The target was putative RNase MJ0127 from Methanocaldococcus jannaschii.

Target sequence: MPKKDVRAFLYDILENMKDIIDFTNDMTFDEFLKDKKTQKAVIRSLEVIGEAVKNLPEDFINKYPQVPWKGMARLRDKLIHHYFGINYEIIWDIVINKVPNDIKEIEEIIKDIEGEDENSI

Starting antibody Fv, numbered sequentially along each chain: VH: QVQLQESGPGLVKPSQTLSLTCSFSGFSATSSGFGIGWIRQPSGKGLEWLAHILRLDSKNYNPSLKSRLTISKDTSKNQVSLKITSVTAADTAVYFCAHMDIITGAFDYWGQGTLVTVSS VL: DIQMTQSTSSLSASVGDRVTITCRASQSIYGDLNWYQQKPGKAVKLLIYYADDLQSGVPSRFSGSGSGTDYTLTISSLQQEDFATYFCQQDNWTTSTFGQGTKLEIK

Backbone model:
Amino acid sequence: MPKKDVRAFLYDILENMKDIIDFTNDMTFDEFLKDKKTQKAVIRSLEVIGEAVKNLPEDFINKYPQVPWKGMARLRDKLIHHYFGINYEIIWDIVINKVPNDIKEIEEIIKDIEGEDENSI
Amino acid sequence: QVQLQESGPGLVKPSQTLSLTCSFSGFSATSSGFGIGWIRQPSGKGLEWLAHILRLDSKNYNPSLKSRLTISKDTSKNQVSLKITSVTAADTAVYFCAHMDIITGAFDYWGQGTLVTVSS
Amino acid sequence: DIQMTQSTSSLSASVGDRVTITCRASQSIYGDLNWYQQKPGKAVKLLIYYADDLQSGVPSRFSGSGSGTDYTLTISSLQQEDFATYFCQQDNWTTSTFGQGTKLEIK
């Protein structure tokens, strides 16, 4: 798969992760529980992230095992198919305790790929 | 090192309330991703999930037993408790508590279990 | 509510055999399936999570596979310590459901 196609998916992932941080900025868990609009925005962003991950080639996934790619894809499936059963504390734990580190990992991968492109002619 | 230990009354009379305590170490009730579940197993039978509780007090119960179950935690003591009201002989089982990976729902560390017998 | 069915309640095998244990969900569960081993006198042990991810400390002879409604646990070369009861479990973040268990016995 061309690195430009992979890069497009990675930027989609990163943008949606950063959106999640923006949506929940300065929010407490109790505020999140009462804010249906923010809940829906966060869930949609997680779904888009997981869909983008599903488009990544397996050899790319295997090159960067430090990112929980499989977990991201499975999260999307769980969110889409749980009509009335979403546990918002689990969503909150992902937002607060997983997304910030995942942003850092994705940024480093993008830098790695862009360095490789600069060396290609 | 993760450890969990169940404690309970051993014998309970029908119609009474069964109270169980899970004491744990190697992780904290305030830790990111904290989750504890209760599972029971009648003699010679399969595993039956009862309830779970998360760090910020989200609780879920087995729907068939929900009206009789109460799960709670004491963060300062690193303990989780389960109460089952109006017990019958059908509640005779080994009761386990287990640490839960809240994202996968997997119970990655289990206690040894405690037998509770409901008998007249 | 999702029901998990292990159609085989008991299975006989010999040391060295390849063993497959199956689990079926009442609806698609998208790999949200975990496998456990239970032996008398021992704590229950998680083997596999997310259908095919091996838990730390579990021997590589254990593997999981499946998708949709149909999932399998495979032991590639059965060892003496592998005679136990095996359970599958699905979790949907609000409720958990275990299969009935499959007892693996020495032939």
């Amino acid at each position: 798969m061309p690195k430009k196609d992979v890069r497009a998916f990675l930027y989609d992932i990163l943008e949606n992760m950063k959106d999640i941080i923006d949506f929940t900025n300065d929010m407490t868990f109790d505020e999140f529980l009462k804010d249906k609009k923010t809940q829906k925005a966060v869930i949609r962003s997680l779904e888009v992230i997981g869909e983008a991950v599903k488009n990544l080639p397996e050899d790319f996934i295997n090159k960067y095992p430090q990112v929980p790619w499989k977990g991201m894809a499975r999260l999307r499936d769980k969110l889409i198919h749980h009509y009335f059963g979403i546990n918002y504390e689990i969503i909150w734990d992902i937002v607060i305790n997983k997304v910030p580190n995942d942003i850092k990992e994705i940024e480093e991968i993008i830098k790695d790929i862009e360095g490789e492109d600069e060396n290609s002619i | 090192q993760v450890q969990l230990q169940e404690s309970g009354p051993g014998l309970v009379k029908p119609s009474q309330t069964l109270s169980l305590t899970c004491s744990f170490s190697g992780f904290s009730a305030t830790s990111s991703g904290f989750g504890i579940g209760w599972i029971r197993q009648p003699s010679g039978k399969g595993l039956e999930w009862l309830a779970h509780i998360l760090r910020l007090d989200s609780k879920n119960y087995n729907p068939s037993l929900k009206s009789r179950l109460t799960i709670s935690k004491d963060t300062s003591k690193n303990q989780v408790s389960l109460k089952i009201t109006s017990v019958t002989a059908a509640d005779t089982a080994v009761y386990f508590c287990a640490h839960m990976d809240i994202i996968t729902g997997a119970f990655d560390y289990w206690g040894q279990g405690t037998l509770v017998t409901v008998s007249s | 509510d999702i029901q998990m069915t292990q159609s085989t309640s008991s299975l006989s095998a010999s040391v060295g055999d390849r063993v497959t244990i199956t689990c079926r969900a009442s609806q698609s569960i998208y790999g949200d399936l975990n496998w456990y081993q239970q032996k008398p006198g021992k704590a229950v042990k998680l083997l596999i999570y997310y259908a095919d991810d091996l838990q730390s400390g579990v021997p590589s002879r254990f593997s999981g596979s499946g998708s949709g409604t149909d999932y399998t646990l495979t032991i590639s070369s059965l060892q003496q310590e592998d005679f136990a009861t095996y359970f599958c479990q699905q979790d949907n973040w609000t409720t958990s459901t275990f299969g009935q268990g499959t007892k693996l016995e020495i032939k």

All structures and binding changes were computed predictions, and none was checked by experiment.

## Variant 1

The predicted outcome of VL Y30→G, D91→A and W93→F was a slight improvement over the starting design. VL F93 kept the tryptophan's largely hydrophobic site among target L75, K78, L79, I90 and I91, exchanging N87 and I94 for I86, and the smaller ring may have fitted better. VL G30 gave up the tyrosine's hydrogen bonds to target R74 and H81, while VL A91 retained a backbone hydrogen bond to target K78. This variant became the current lead.

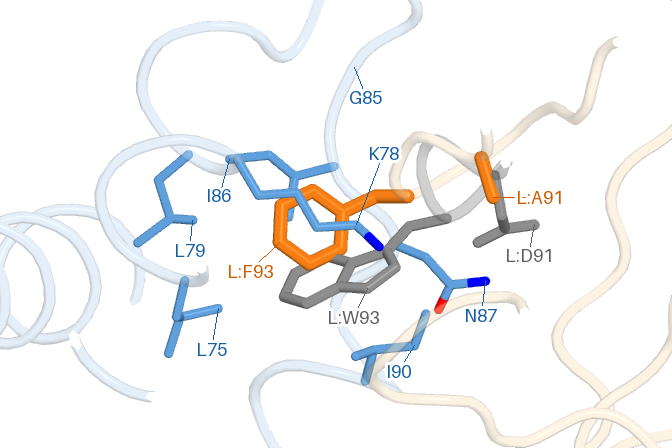
VL W93→F and D91→A (old side chains gray, new ones orange) beside target residues including L75, K78, L79 and I90 (blue). The close-ups each come from a single predicted structure, whose polar contacts are dashed; the discussion ignores those that don't recur across predictions.

## Variant 2

Modelling of VH N60→D with VL N92→S indicated improved binding. VH D60 hydrogen-bonded to target N87 as the asparagine had, and its carboxylate may have been the better acceptor. VL residue 92 only grazed target K78 and F84 in either form, while VL T94 gained contact with target N87. Both mutations were carried forward.

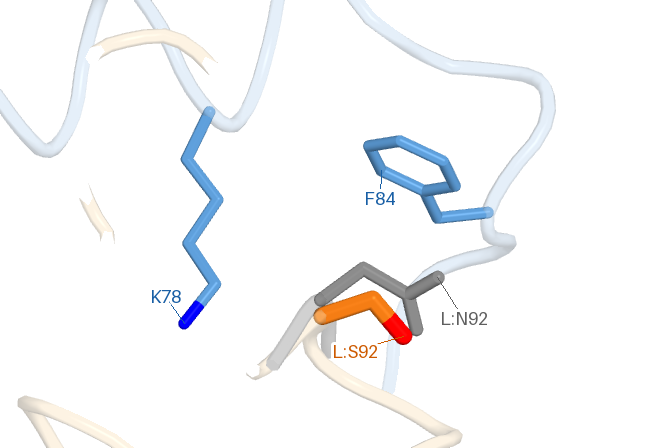
VL N92→S beside target K78 and F84.

## Variant 3

For VH R55→Y with VL D53→W and F93→W, the prediction was a large impairment. VL W53 still touched target K70 but could not form the aspartate's salt bridge. VH Y55 gained a hydrogen bond to target D93 as VH S32 lost its own, and VL W93 kept the phenylalanine's neighbours. Lost charge pairing or added bulk may have been responsible.

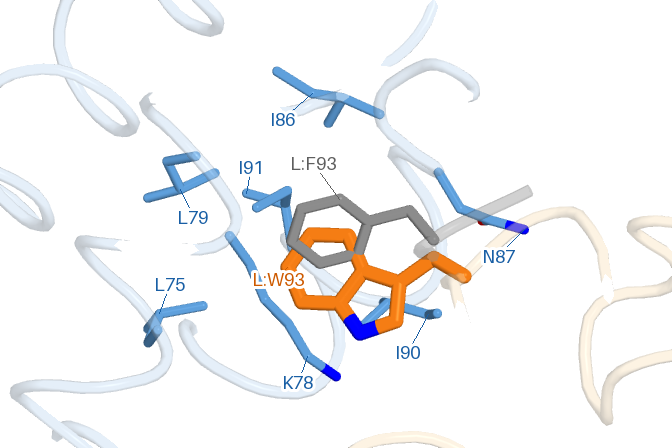
VL F93→W among target L75, K78, L79, I86, N87, I90 and I91.

## Variant 4

Built from the current lead, the variant with VH I103→L and VL S92→N was predicted to bind neither more nor less strongly. VH L103 preserved the hydrophobic contact with target I94 and formed a backbone hydrogen bond to target K78. VL N92 rested more firmly on target F84 than the serine had. These conservative mutations were not retained.

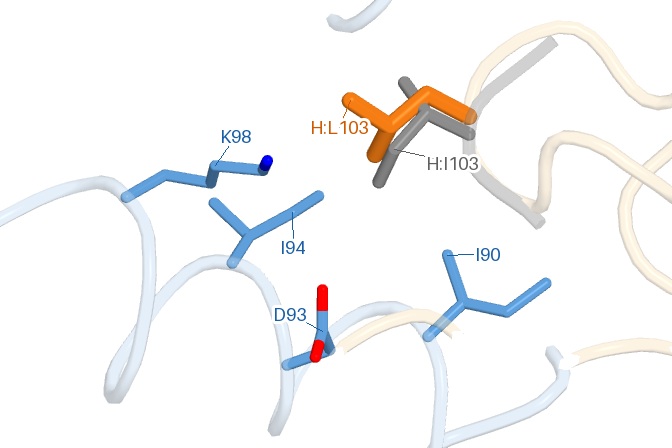
VH I103→L near target I90, D93, I94 and K98.

## Variant 5

The variant combining VH A29→V with VL S92→N and F93→W showed poorer computed binding. VH residue 29 made no lasting target contact in either form, VL N92 again met target F84, and VL W93 added target N87. Hydrogen bonds from VH S32, S58 and D60 to target D93, E89 and N87, respectively, disappeared, as they had in variant 3. The larger ring common to both may have shifted the interface.

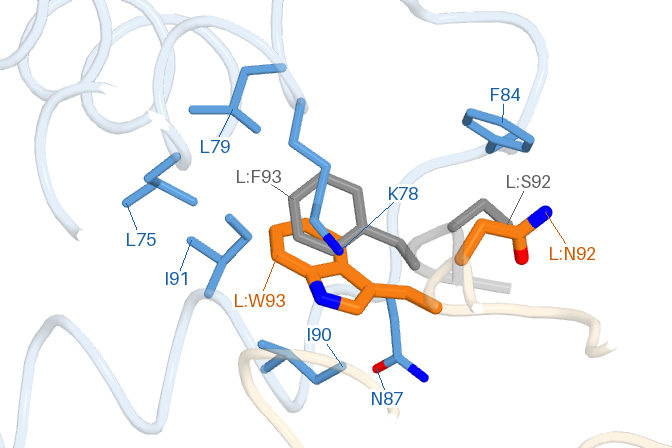
VL F93→W and S92→N with target residues including K78, F84, N87 and I90.

## Variant 6

The modelled outcome of VH G33→Y and S58→H with VL S92→W was a large loss of binding. In the current lead, the VH G33 backbone hydrogen-bonded to target D93, VH S58 bonded to target N87 and E89, and VL S92 was peripheral. Rings may have crowded these positions, but the complex could not be modelled reliably, leaving the new contacts unknown.

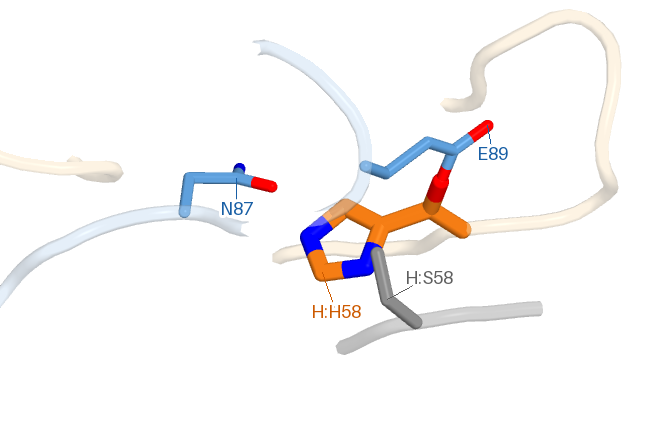
VH S58→H with target N87 and E89.

## Variant 7

Modelling of VH R55→G and L56→G with VL G30→S indicated impaired binding. Both new glycines kept backbone hydrogen bonds to target E89, but the leucine's packing against target F29 and E89 was gone. VL S30 reached target D77 and H81. The missing hydrophobic side chain, or a more flexible CDR-H2, may have outweighed that addition.

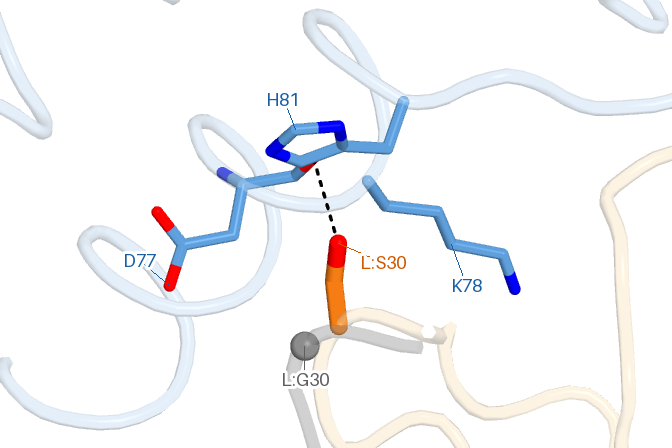
VL G30→S beside target D77, K78 and H81.

## Variant 8

For VH S32→P and I102→L, the prediction was essentially no change. VH P32 replaced the serine's hydrogen bonds to target D93 and N97 with simple contact against N97, and VH L102 lay against target D93 as the isoleucine had. The serine's bonds therefore appeared dispensable. The current lead was kept.

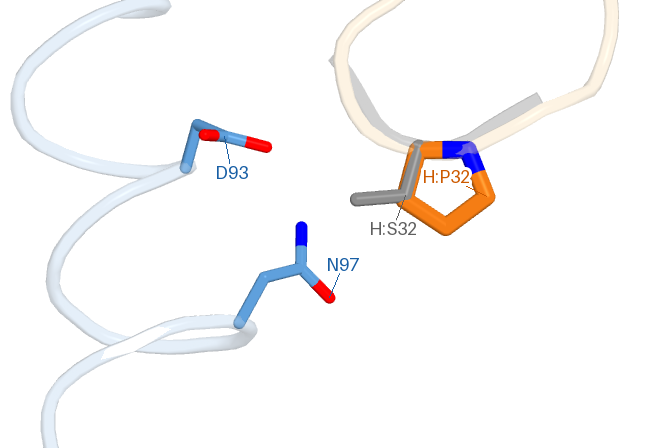
VH S32→P beside target D93 and N97.

## Variant 9

The VH G33→K and L54→E variant was predicted to be a far weaker binder than the current lead. Its placement was too uncertain to assign new contacts. VH L54 had rested against target E89 and I90, where a glutamate would plausibly face repulsion and poor solvation. Lysine may also have lacked room where VH G33 had bonded to target D93.

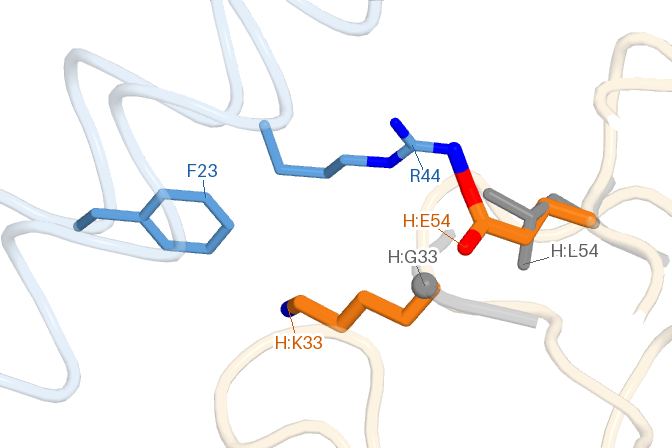
VH L54→E and G33→K with target F23 and R44, the old binder superimposed on the new pose.

## Variant 10

The variant combining VH R55→Y and S58→N with VL G31→Q showed much poorer predicted binding. VH N58 kept the bond to target N87 but lost the serine's side-chain bond to target E89. VH Y55 again reached target D93, while VH L54 parted from target I90. VL residue 31 only brushed target R74 before and after. Together with variant 3, this suggested that VH Y55 was unfavorable despite its added contacts.

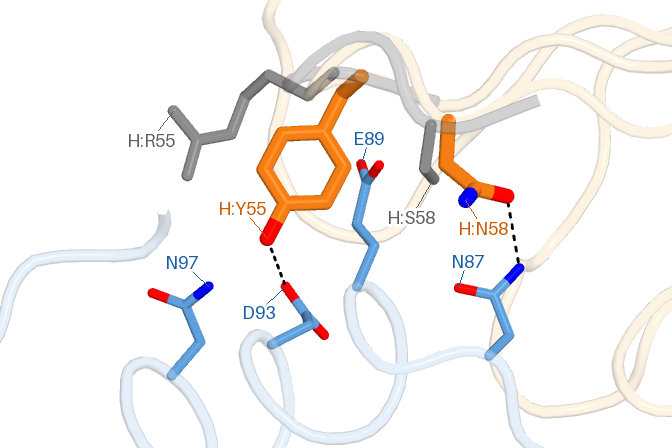
VH S58→N and R55→Y with target N87, E89, D93 and N97.

## Variant 11

The computed outcome of VH D57→H and D60→Y with VL Q90→L was a large loss of binding. VH H57 gained a backbone hydrogen bond to target E89, and VL L90 came marginally within reach of target F84. VH Y60 still bonded to target N87 but now also pressed against it. VL F93 lost target L75 and I91, so the ring may have been partly unseated.

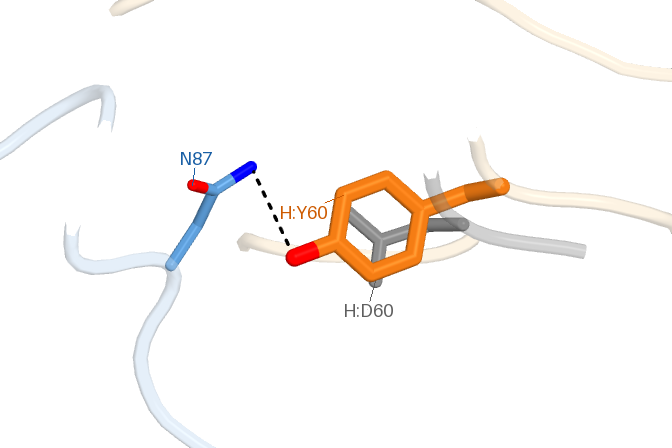
VH D60→Y beside target N87.

## Variant 12

Modelling of the reversions VL G30→Y and A91→D indicated that binding was probably impaired. VL Y30 exchanged a backbone bond to target R74 for contacts with target D77 and H81, and VL D91 added a salt bridge to target K78. VL D52, however, lost its salt bridge to target K70. These mixed changes did not clearly explain the result.

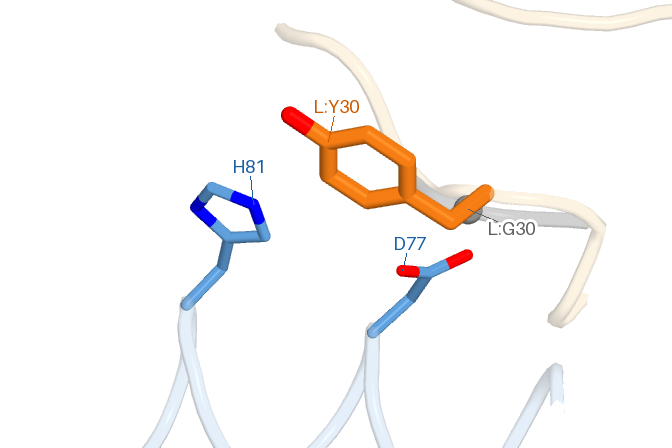
VL G30→Y beside target D77 and H81.

## Variant 13

For VH R55→G with VL S92→T, the prediction was roughly unaltered binding. VH G55 kept the backbone bond to target E89, and VL T92 met target Y83 instead of skimming K78 and F84. The arginine side chain thus seemed unnecessary, making VH L56→G a likelier cause of the loss in variant 7. Neither mutation was adopted.

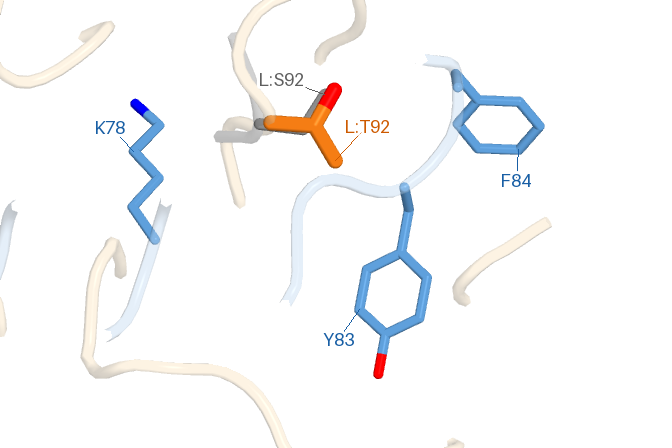
VL S92→T near target K78, Y83 and F84.

## Variant 14

Built from the current lead, the variant with VH I102→L and VL F93→W was predicted to be much the weaker binder. VH L102 added target I90 and VL W93 added target N87, but VH I103 lost target I94 and VH S58 lost its bond to target N87. Because VH L102 had been tolerated in variant 8, the tryptophan was the more plausible cause.

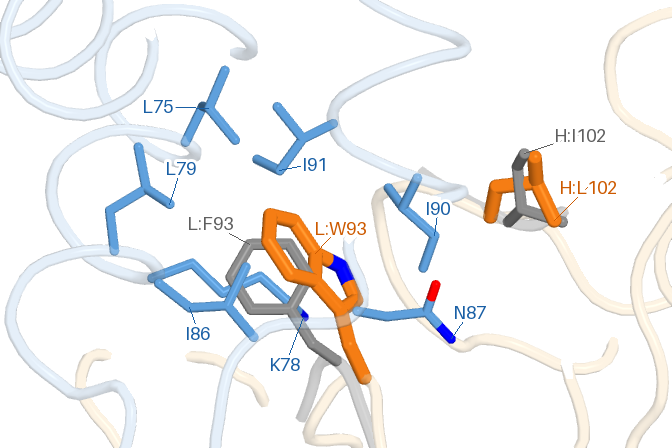
VL F93→W and VH I102→L with target residues including L75, K78, N87 and I90.

## Variant 15

The VH G35→S and D101→E variant showed better predicted binding. Neither position touched the target consistently before or after, and VH S32 lost its hydrogen bonds to target D93 and N97. The contacts did not explain the gain, although an indirect effect on loop shape was possible. Both mutations entered the current lead.

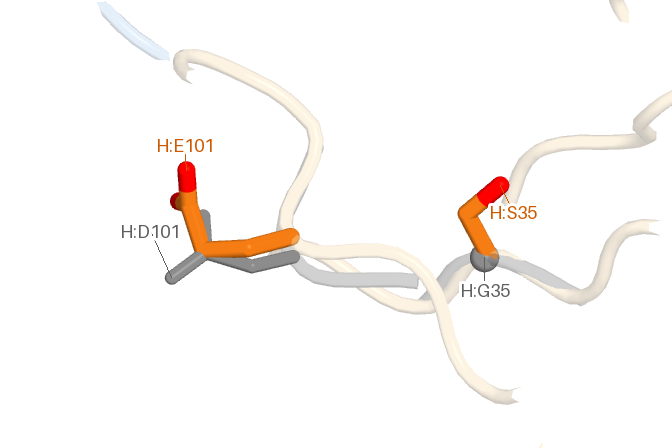
VH G35→S and D101→E, with no target residue near enough to be drawn.

## Variant 16

The predicted outcome of VH L56→M and T104→W was no appreciable change. VH M56 reproduced the leucine's contacts with target F29 and E89, consistent with their similar size and hydrophobicity. VH W104 spread across target G71, R74, L75 and K78, whereas the threonine had scarcely reached K78. The broader contact brought no evident benefit, and the mutations were not kept.

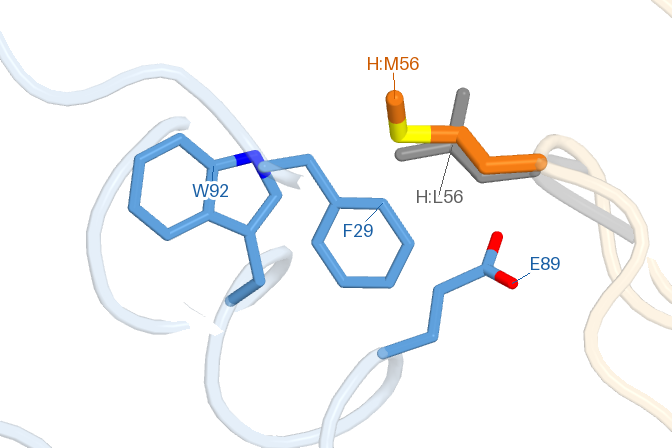
VH L56→M beside target F29, E89 and W92.

## Final design

Variant 15 was the best overall and was predicted to bind far better than the starting design. It carried VH G35→S, N60→D and D101→E, and VL Y30→G, D91→A, N92→S and W93→F.

Final sequence: VH: QVQLQESGPGLVKPSQTLSLTCSFSGFSATSSGFSIGWIRQPSGKGLEWLAHILRLDSKDYNPSLKSRLTISKDTSKNQVSLKITSVTAADTAVYFCAHMEIITGAFDYWGQGTLVTVSS VL: DIQMTQSTSSLSASVGDRVTITCRASQSIGGDLNWYQQKPGKAVKLLIYYADDLQSGVPSRFSGSGSGTDYTLTISSLQQEDFATYFCQQASFTTSTFGQGTKLEIK

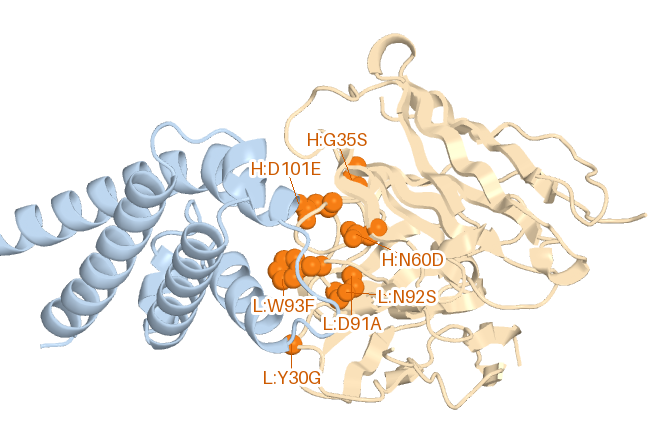
The final complex, with the target pale blue, the binder pale orange and side chains differing from the start as orange spheres.

No mutation was tried alone, so individual preferences remained inferences. The predictions favored phenylalanine at VL 93, in the hydrophobic site formed by target L75, L79, I86, I90 and I91. In CDR-H2, they favored aliphatic side chains at VH 54 and 56 against target I90 and F29, with small polar VH S58 and D60 addressing target E89 and N87. Acidic VL D52 and D53 complemented the basic patch at target K70 and R74. Small residues at VL 30 and 91 accompanied a gain, as did VH S35 and E101 without direct contact.

The predictions disfavored combinations that placed tryptophan at VL 93 or tyrosine at VH 55, enlarged VH G33, S58 or D60, charged VH 54, or removed the VH L56 side chain or the VL D53 charge. Overall, they favored compact side chains that preserved the existing fit over larger ones that merely added contacts.